User: The target is the S1 motif domain of the rRNA biogenesis protein RRP5 from Arabidopsis thaliana.

Target sequence: GSVVHAEITEIKPFELRVNFGNSFRGRIHITEVNDASTSDEPFAKFRVGQSISARVVAKPCHTDIKKTQLWELSVK

Starting nanobody, numbered sequentially like the target: QVQLQESGGGLVQAGGSLRLSCAASGSSLSDYDVGWYRQAPGKEREFVAGIARKRPKRYADSVKGRFTISRDNDTVYLQMNSLKPEDTAVYYCAAKDYKYYRPDDDLFYWGQGTQVTVSS

Predicted structure:
């Protein structure tokens, strides 16, 4: 539930990739972006390098411990 | 697990239309993000259009206003209007389970592809 400041590192077809907290990686799935279901350009206002406020909604999948972990974030 | 089959490709004149279909067998696609990708000879595969779980849609800039993605049960469609010769490519359907997002791999199930050829 915590709100974090995240920096967008990549804009993928179905998600934004972000860094936050100096060492954590996360993603914002397209379903977690406001108005995504009604827009043809749900990622149009986001840019690589942009800082955004996001809410932590889930922990990474633990089956990939230490390899690559993505926290689930939301901007809704 | 999920097997995808594309159909609807073919030869069409510039300005024409085609509708591609991507059908899943053995599983529901309701929890999948599904995308259309294309690859022309000598080029890298590129994203064309996608429809996510719960229906958000995205389009590549080159196809906006001409292509429409939609979903009906376990079939995903790509309606392609106002086709141009530069749309010529093999079109692939790909599906990724929303719940099994992995940062260092893209666990997509891929179809075999369908050829779209647009003549002048």
């Amino acid at each position: 539930g915590s709100v974090v400041h995240a920096e967008i590192t990549e804009i993928k077809p179905f998600e934004l990739r972000v860094n936050f907290g100096n060492s954590f990686r996360g993603r914002i799935h397209i379903t977690e972006v406001n108005d995504a279901s009604t827009s043809d350009e749900p990622f149009a206002k986001f840019r690589v390098g942009q800082s955004i406020s996001a809410r932590v909604v889930a922990k990474p999948c633990h089956t990939d411990i230490k390899k690559t972990q993505l926290w689930e974030l939301s901007v809704k | 697990q999920v097997q995808l089959q594309e159909s609807g490709g073919g030869l069409v004149q510039a300005g024409g239309s085609l509708r591609l279909s991507c059908a899943a067998s053995g599983s529901s696609l309701s929890d999948y993000d599904v995308g259309w990708y294309r690859q022309a000879p000598g080029k890298e595969r590129e994203f064309v259009a996608g429809i996510a779980r719960k229906r958000p849609k995205r389009y590549a800039d080159s196809v906006k206003g001409r292509f429409t993605i939609s979903r009906d049960n376990d079939t995903v469609y790509l309606q392609m209007n106002s086709l141009k010769p530069e749309d010529t490519a093999v079109y692939y359907c790909a599906a990724k389970d929303y719940k099994y997002y992995r940062p260092d791999d893209d666990l997509f199930y891929w179809g075999q592809g369908t050829q779209v050829t647009v003549s002048s």

Model: All structures and outcomes here, including every statement about binding, come from calculation rather than experiment.

User: In the nanobody's CDR3, F108 rests against target F14. What does F108→L do?

Model: Predicted affinity is essentially unchanged, so the starting design remains the parent. Leucine makes no lasting target contact, which suggests that this aromatic pairing contributes little.

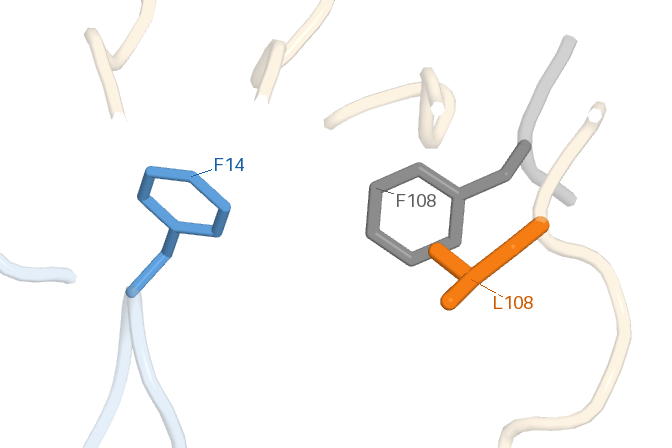
F108→L beside target F14, with the old side chain gray, the new one orange and target residues blue. Throughout, dashed lines are the polar contacts of just the one model drawn; the discussion ignores those that don't recur across predictions.

User: D33 in CDR1 touches target F14 and H29, hydrogen-bonding to the histidine. How about D33→Q?

Model: The calculation strongly disfavors it and finds no reliable binding arrangement. The short, charged aspartate probably meets target H29 in a way that longer, neutral glutamine cannot. D33 stays.

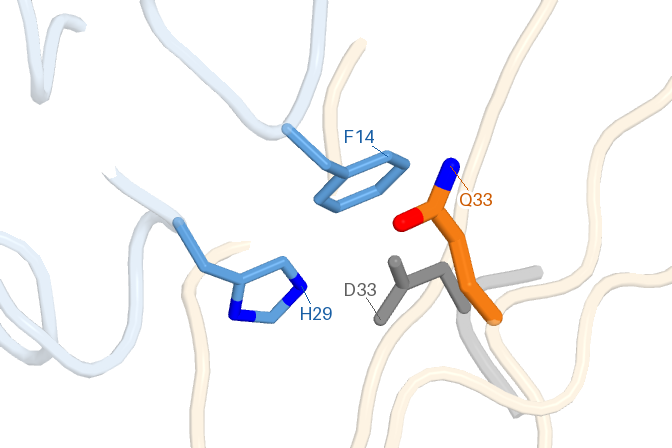
D33→Q with target F14 and H29.

User: And P103→I? This CDR3 proline lies against target T68, Q69 and L70, and its backbone hydrogen-bonds to target R17.

Model: The calculation has no real preference, and the parent stands. Isoleucine only grazes target H62, T68 and L70, so proline's contacts appear dispensable.

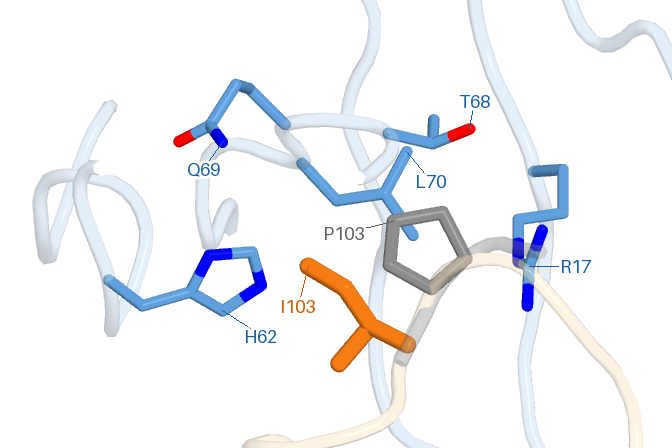
P103→I with target R17, H62, T68, Q69 and L70.

User: What about G35→V + Y59→W + Y98→D? G35 brushes target F14, and Y59 brushes target D40. Y98 leans on target H29, with a backbone hydrogen bond to target R27.

Model: Predicted affinity decreases, and the set is dropped. The complex is too uncertain to read contacts from. Added bulk or the lost tyrosine ring at 98 could be responsible, but the changes cannot be separated.

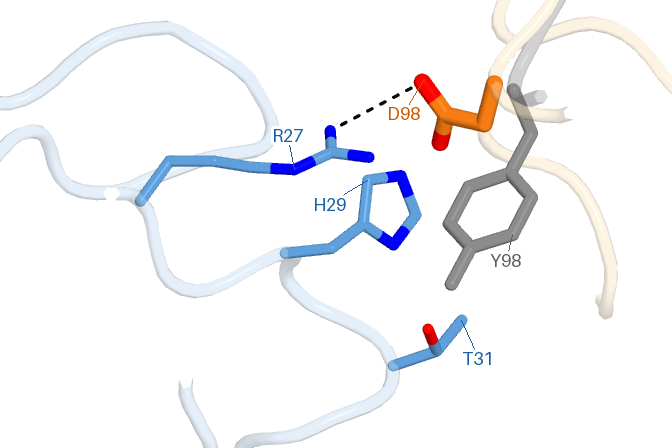
Y98→D with target R27, H29 and T31.

User: Y101 in CDR3 sits against target R27, L70 and E72. What happens with Y101→R?

Model: Predicted affinity increases, and this variant becomes the parent. Arginine still lies along target R27, but adds a salt bridge to E72 and hydrogen bonds to the target backbone at K59 and L70. Its main chain also pairs with that of L70. The likely advantage is a long side chain that keeps some packing while its positive tip reaches the acid and backbone oxygens.

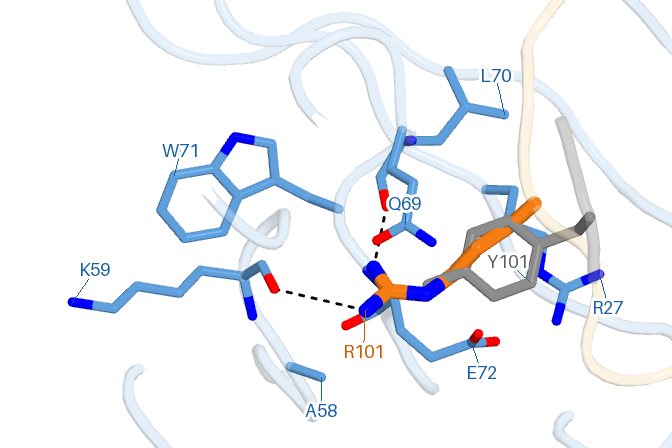
Y101→R with target R27, K59, L70 and E72.

User: How does A52→S + R53→Y + P103→D fare? In CDR2, A52 contacts target F14 and R53 skims target T31. P103 has its backbone bond to target R17.

Model: The calculation favors this combination, and all three changes enter the parent. D103 forms salt bridges with target R17 and R25, pairs its backbone with that of T68 and rests on L70. Y53 lies against target H29 and T31, while S52 makes only glancing contacts. An acid between arginines and better ring packing are both plausible gains, though neither is isolated.

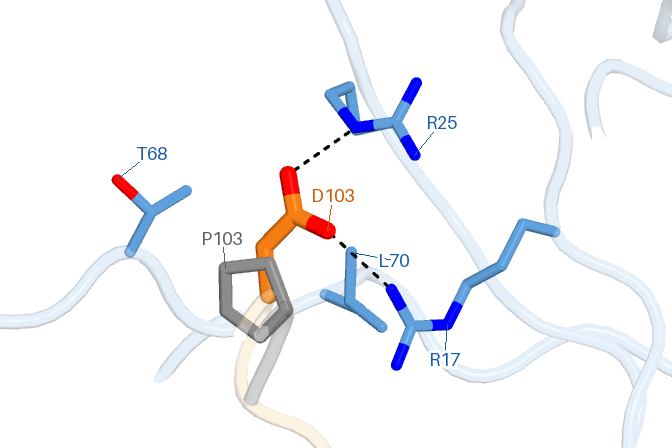
P103→D with target R17, R25, T68 and L70.

User: Consider V34→I + S52→H + R58→D. V34 grazes target F14, and S52 grazes target F14 and H29 through T31. R58 hydrogen-bonds to the backbone of target K12 and P13 and lies against P13, I30, P42 and F43.

Model: Predicted affinity falls sharply, with no dependable docking, so the parent is kept. Histidine may crowd position 52, and aspartate at 58 would put negative charge near target D40. Neither explanation is tested alone.

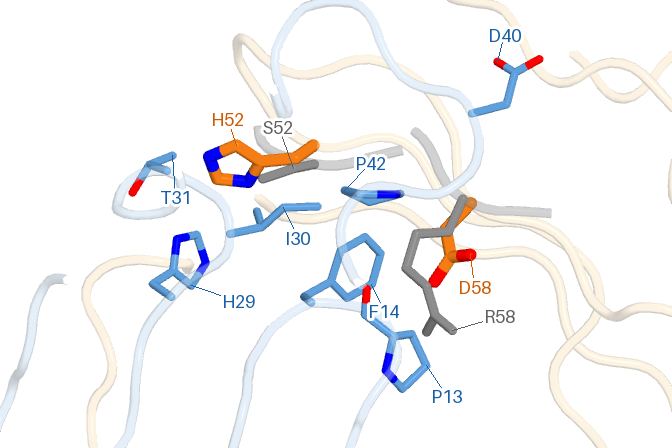
R58→D and S52→H with target P13, F14, H29, I30, T31, D40 and P42.

User: What about Y59→D alone, where the CDR2 tyrosine only brushes target D40?

Model: It is strongly disfavored by the calculation and is discarded. Aspartate also just brushes target D40, and binder R101 now sits near the like charge of target R27. Repulsion between the acids or lost support for CDR2 may matter, but such sparse contacts do not explain so large a drop.

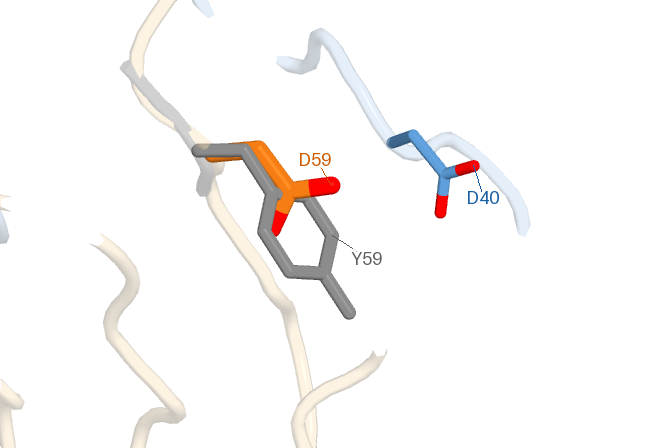
Y59→D beside target D40.

User: Y53 covers target H29 and T31, and Y98 bonds through its backbone to target R27. What comes of Y53→T + Y98→E?

Model: A large decrease in predicted affinity, with no trustworthy model of the complex. Both tyrosines stay. Removing the rings may strip packing or unsettle the loops, though their shares are unknown.

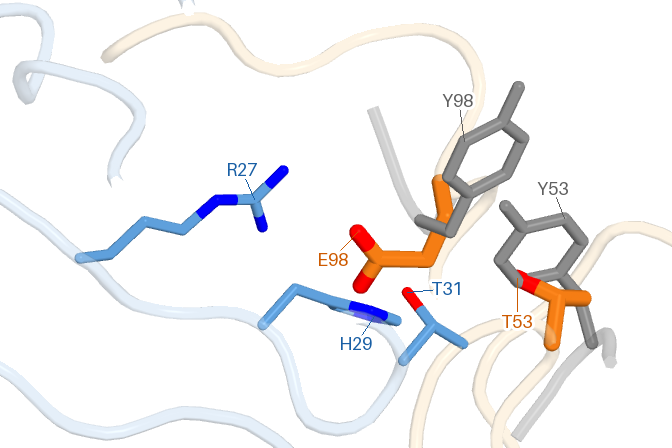
Y98→E and Y53→T overlaid on the parent's pose, with target R27, H29 and T31.

User: R102 in CDR3 lightly touches target R17, T68, Q69 and L70. And R102→I?

Model: Predicted affinity decreases, so arginine is retained. Isoleucine lies against target K67 and Q69, with a backbone hydrogen bond to R17. However, binder Y53 loses target T31, and binder R101 sits near the positive charge of target R27. These shifts elsewhere may outweigh the local gain.

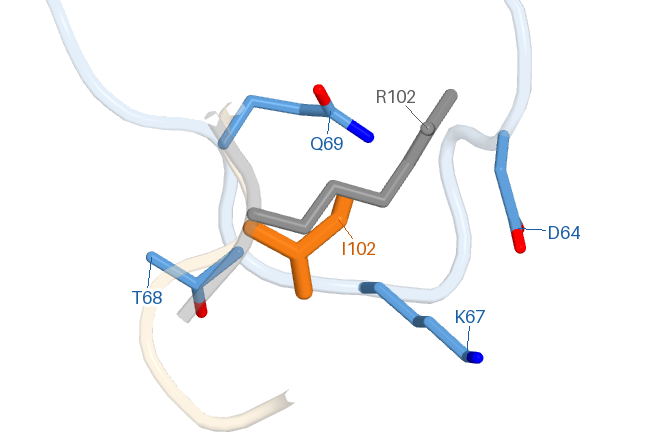
R102→I with target D64, K67, T68 and Q69.

User: What does R101→G do? The arginine salt-bridges target E72, bonds to the backbone of target K59 and L70, and lies along R27 and Q69.

Model: The calculation disfavors it heavily, and R101 stays. Glycine hardly reaches target R27, L70 and E72. Binder Y100 picks up target C61 but loses its backbone bond to R27, and binder D103 leaves target L70. The arginine therefore seems to anchor the surrounding loop too.

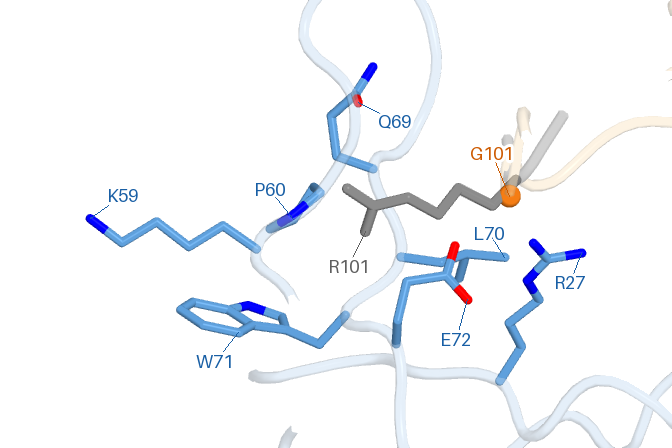
R101→G with target R27, K59, Q69, L70 and E72.

User: How about G50→Q + Y98→M + D104→T? G50 skims target F14, Y98 has its backbone bond to target R27, and D104 has no stable contact.

Model: Predicted affinity drops steeply, leaving the parent in place. The nanobody docks differently: Q50 hydrogen-bonds to target H29, M98 grazes target H62 and K67, and T104 makes no lasting contact. A side chain at 50 may obstruct the original fit, but the other changes could also drive the shift.

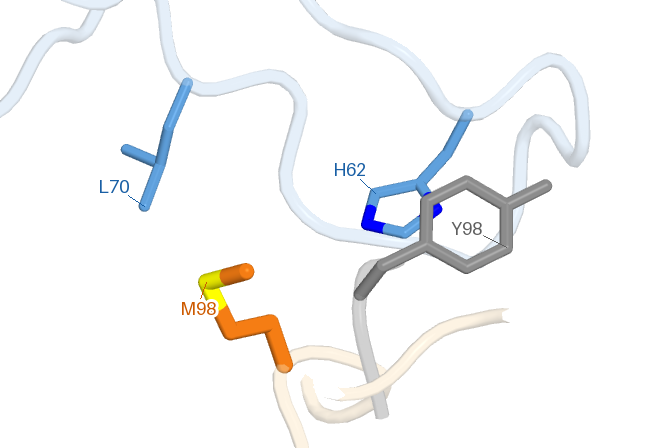
Y98→M with target H62 and L70, the parent overlaid on the variant's pose.

User: And I51→P + R102→Q + D103→N? I51 brushes target F14, and R102 brushes target R17 and T68 through L70. D103 bridges target R17 and R25 and contacts T68 and L70.

Model: This set is strongly disfavored by the calculation, yields no credible complex and is not kept. Asparagine lacks the charge for salt bridges, while proline could distort the strand entering CDR2. Either might account for the loss.

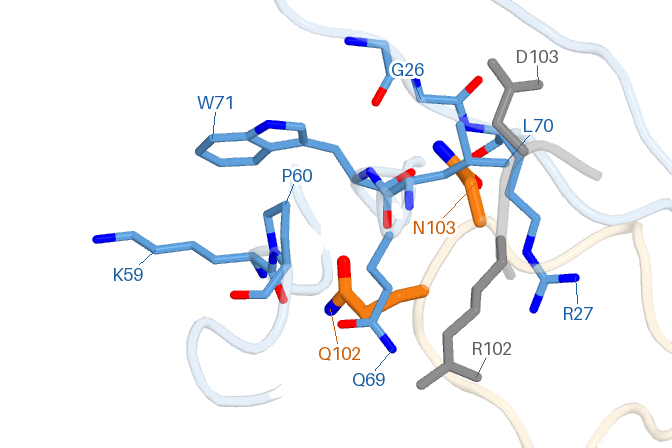
D103→N and R102→Q overlaid on the parent's pose, with target R25, R27, Q69 and L70.

User: P56 in CDR2 rests on target I30, T31 and A36, while L107 in CDR3 has no stable contact. What about P56→I + L107→G?

Model: Predicted affinity rises, making this the new parent. I56 keeps proline's partners and extends to target S37 and P42, while G107 stays out of contact. Binder D104 gains a backbone bond to target R17, although binder K96 loses a salt bridge to target E15 and binder D103 nears the like-charged target E10. Isoleucine probably covers this largely nonpolar patch better, but glycine may also help by relaxing CDR3.

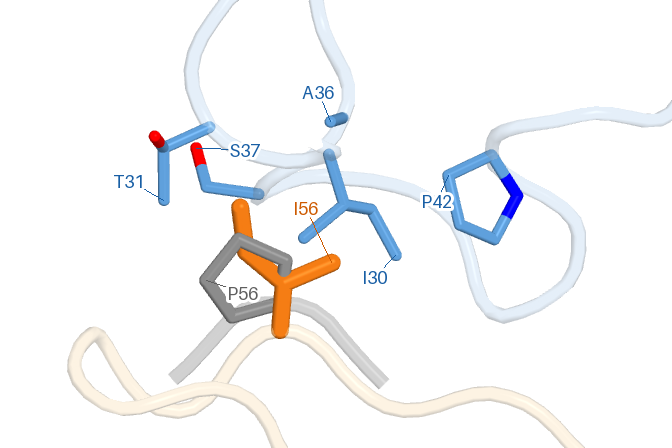
P56→I with target I30, T31, A36, S37 and P42.

User: What follows from Y53→E + R101→F + D105→L? Y53 lies on target H29 and T31, R101 has its network around target L70 and E72, and D105 salt-bridges target K12.

Model: Predicted affinity decreases greatly, and the parent is retained. E53 scarcely meets target H29 and T31, F101 only rests on target L70, and L105 has no lasting partner. Losing the salt bridges and hydrogen bonds is a likely cause, though all three positions give up contacts.

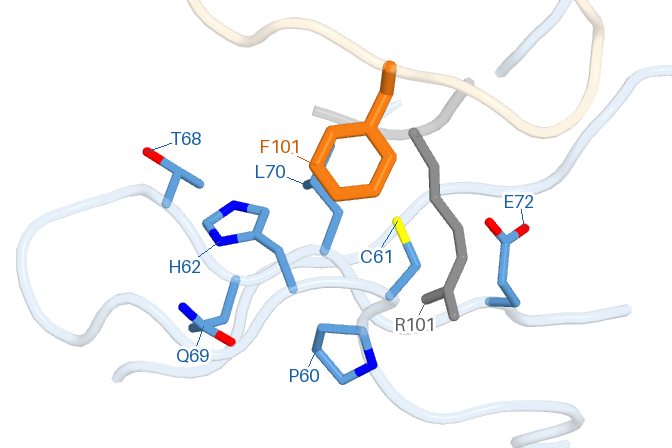
R101→F with target P60, C61, Q69, L70 and E72.

User: How does S52→W + K57→S + R102→F do? All three touch the target lightly: S52 at F14, I30 and T31, K57 at S39, D40 and P42, and R102 at R17 and K67 through L70.

Model: The calculation disfavors it by a wide margin, so nothing carries forward. W52 presses on target F14, I30 and T31, F102 lies against target H62, D64, K67 and Q69, and S57 loses contact. Meanwhile, binder Y53 leaves target H29, and binder K54 and I56 leave target T31. The bulky tryptophan may be displacing its CDR2 neighbors.

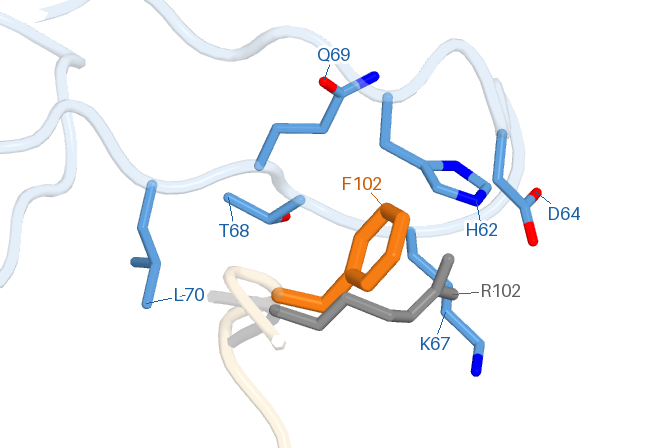
R102→F with target H62, D64, K67 and Q69.

User: What about D33→R + R58→N + R101→Y? D33 contacts target F14 and H29, R58 holds target K12, P13, P42 and F43, and R101 bonds to target K59, L70 and E72.

Model: Predicted affinity plunges, no convincing arrangement emerges, and the parent stands. This fits the earlier single changes, which favor aspartate at 33 and arginine at 101, so it says little about position 58.

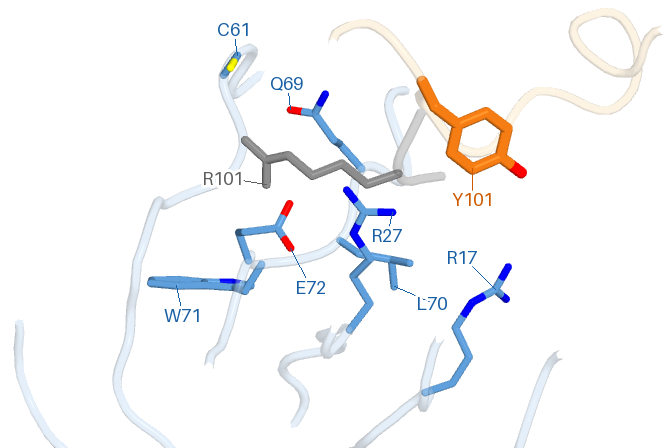
R101→Y overlaid on the parent's pose, with target R27, Q69, L70 and E72.

User: And R58→G + R102→I? R58 bonds to the backbone of target K12 and P13 and rests on P13, P42 and F43. R102 skims target R17 and K67 through L70.

Model: Predicted affinity stays about level, and the parent is kept. G58 only grazes target D40 and P42, I102 rests on target K67, and binder D103 gains packing against target T68. The contacts do not explain this tolerance, especially since R102→I alone is disfavored in an earlier parent. R58 appears less essential than it looks.

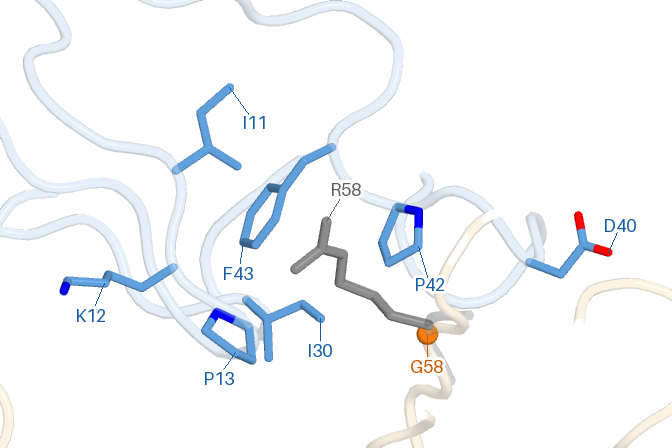
R58→G with target K12, P13, D40, P42 and F43.

User: Which design is best overall, and what does this target want?

Model: The best carries A52→S + R53→Y + P56→I + Y101→R + P103→D + L107→G. Its predicted affinity is far above that of the starting design, and its interface is modelled with confidence.

Final sequence: QVQLQESGGGLVQAGGSLRLSCAASGSSLSDYDVGWYRQAPGKEREFVAGISYKRIKRYADSVKGRFTISRDNDTVYLQMNSLKPEDTAVYYCAAKDYKYRRDDDDGFYWGQGTQVTVSS

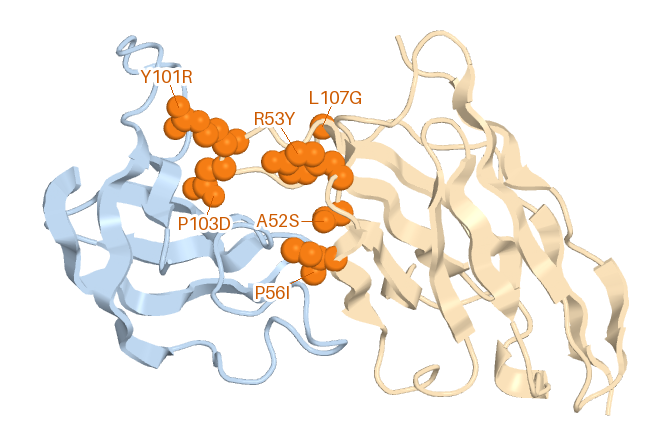
The whole final complex, with the target pale blue, the binder pale orange and side chains that differ from the start as orange spheres.

The predictions most clearly favor arginine at binder position 101, reaching target E72 and the nearby backbone, and aspartate at 33, hydrogen-bonded to target H29. With support only from combined changes, they also favor an acid at 103 between target R17 and R25, a small residue at 52, tyrosine at 53 over target H29 and T31, and a branched nonpolar side chain at 56 on the patch around target I30, A36 and P42.

The calculation argues against aspartate at binder position 59 and, less directly, against bulk at 50 or 52 and replacing Y98. Binder F108 tolerates leucine, and R58 can be lost in at least one combination. Extra packing at 102 brings no predicted gain, so the favored designs add contacts while keeping the neighboring CDR2 and CDR3 residues seated.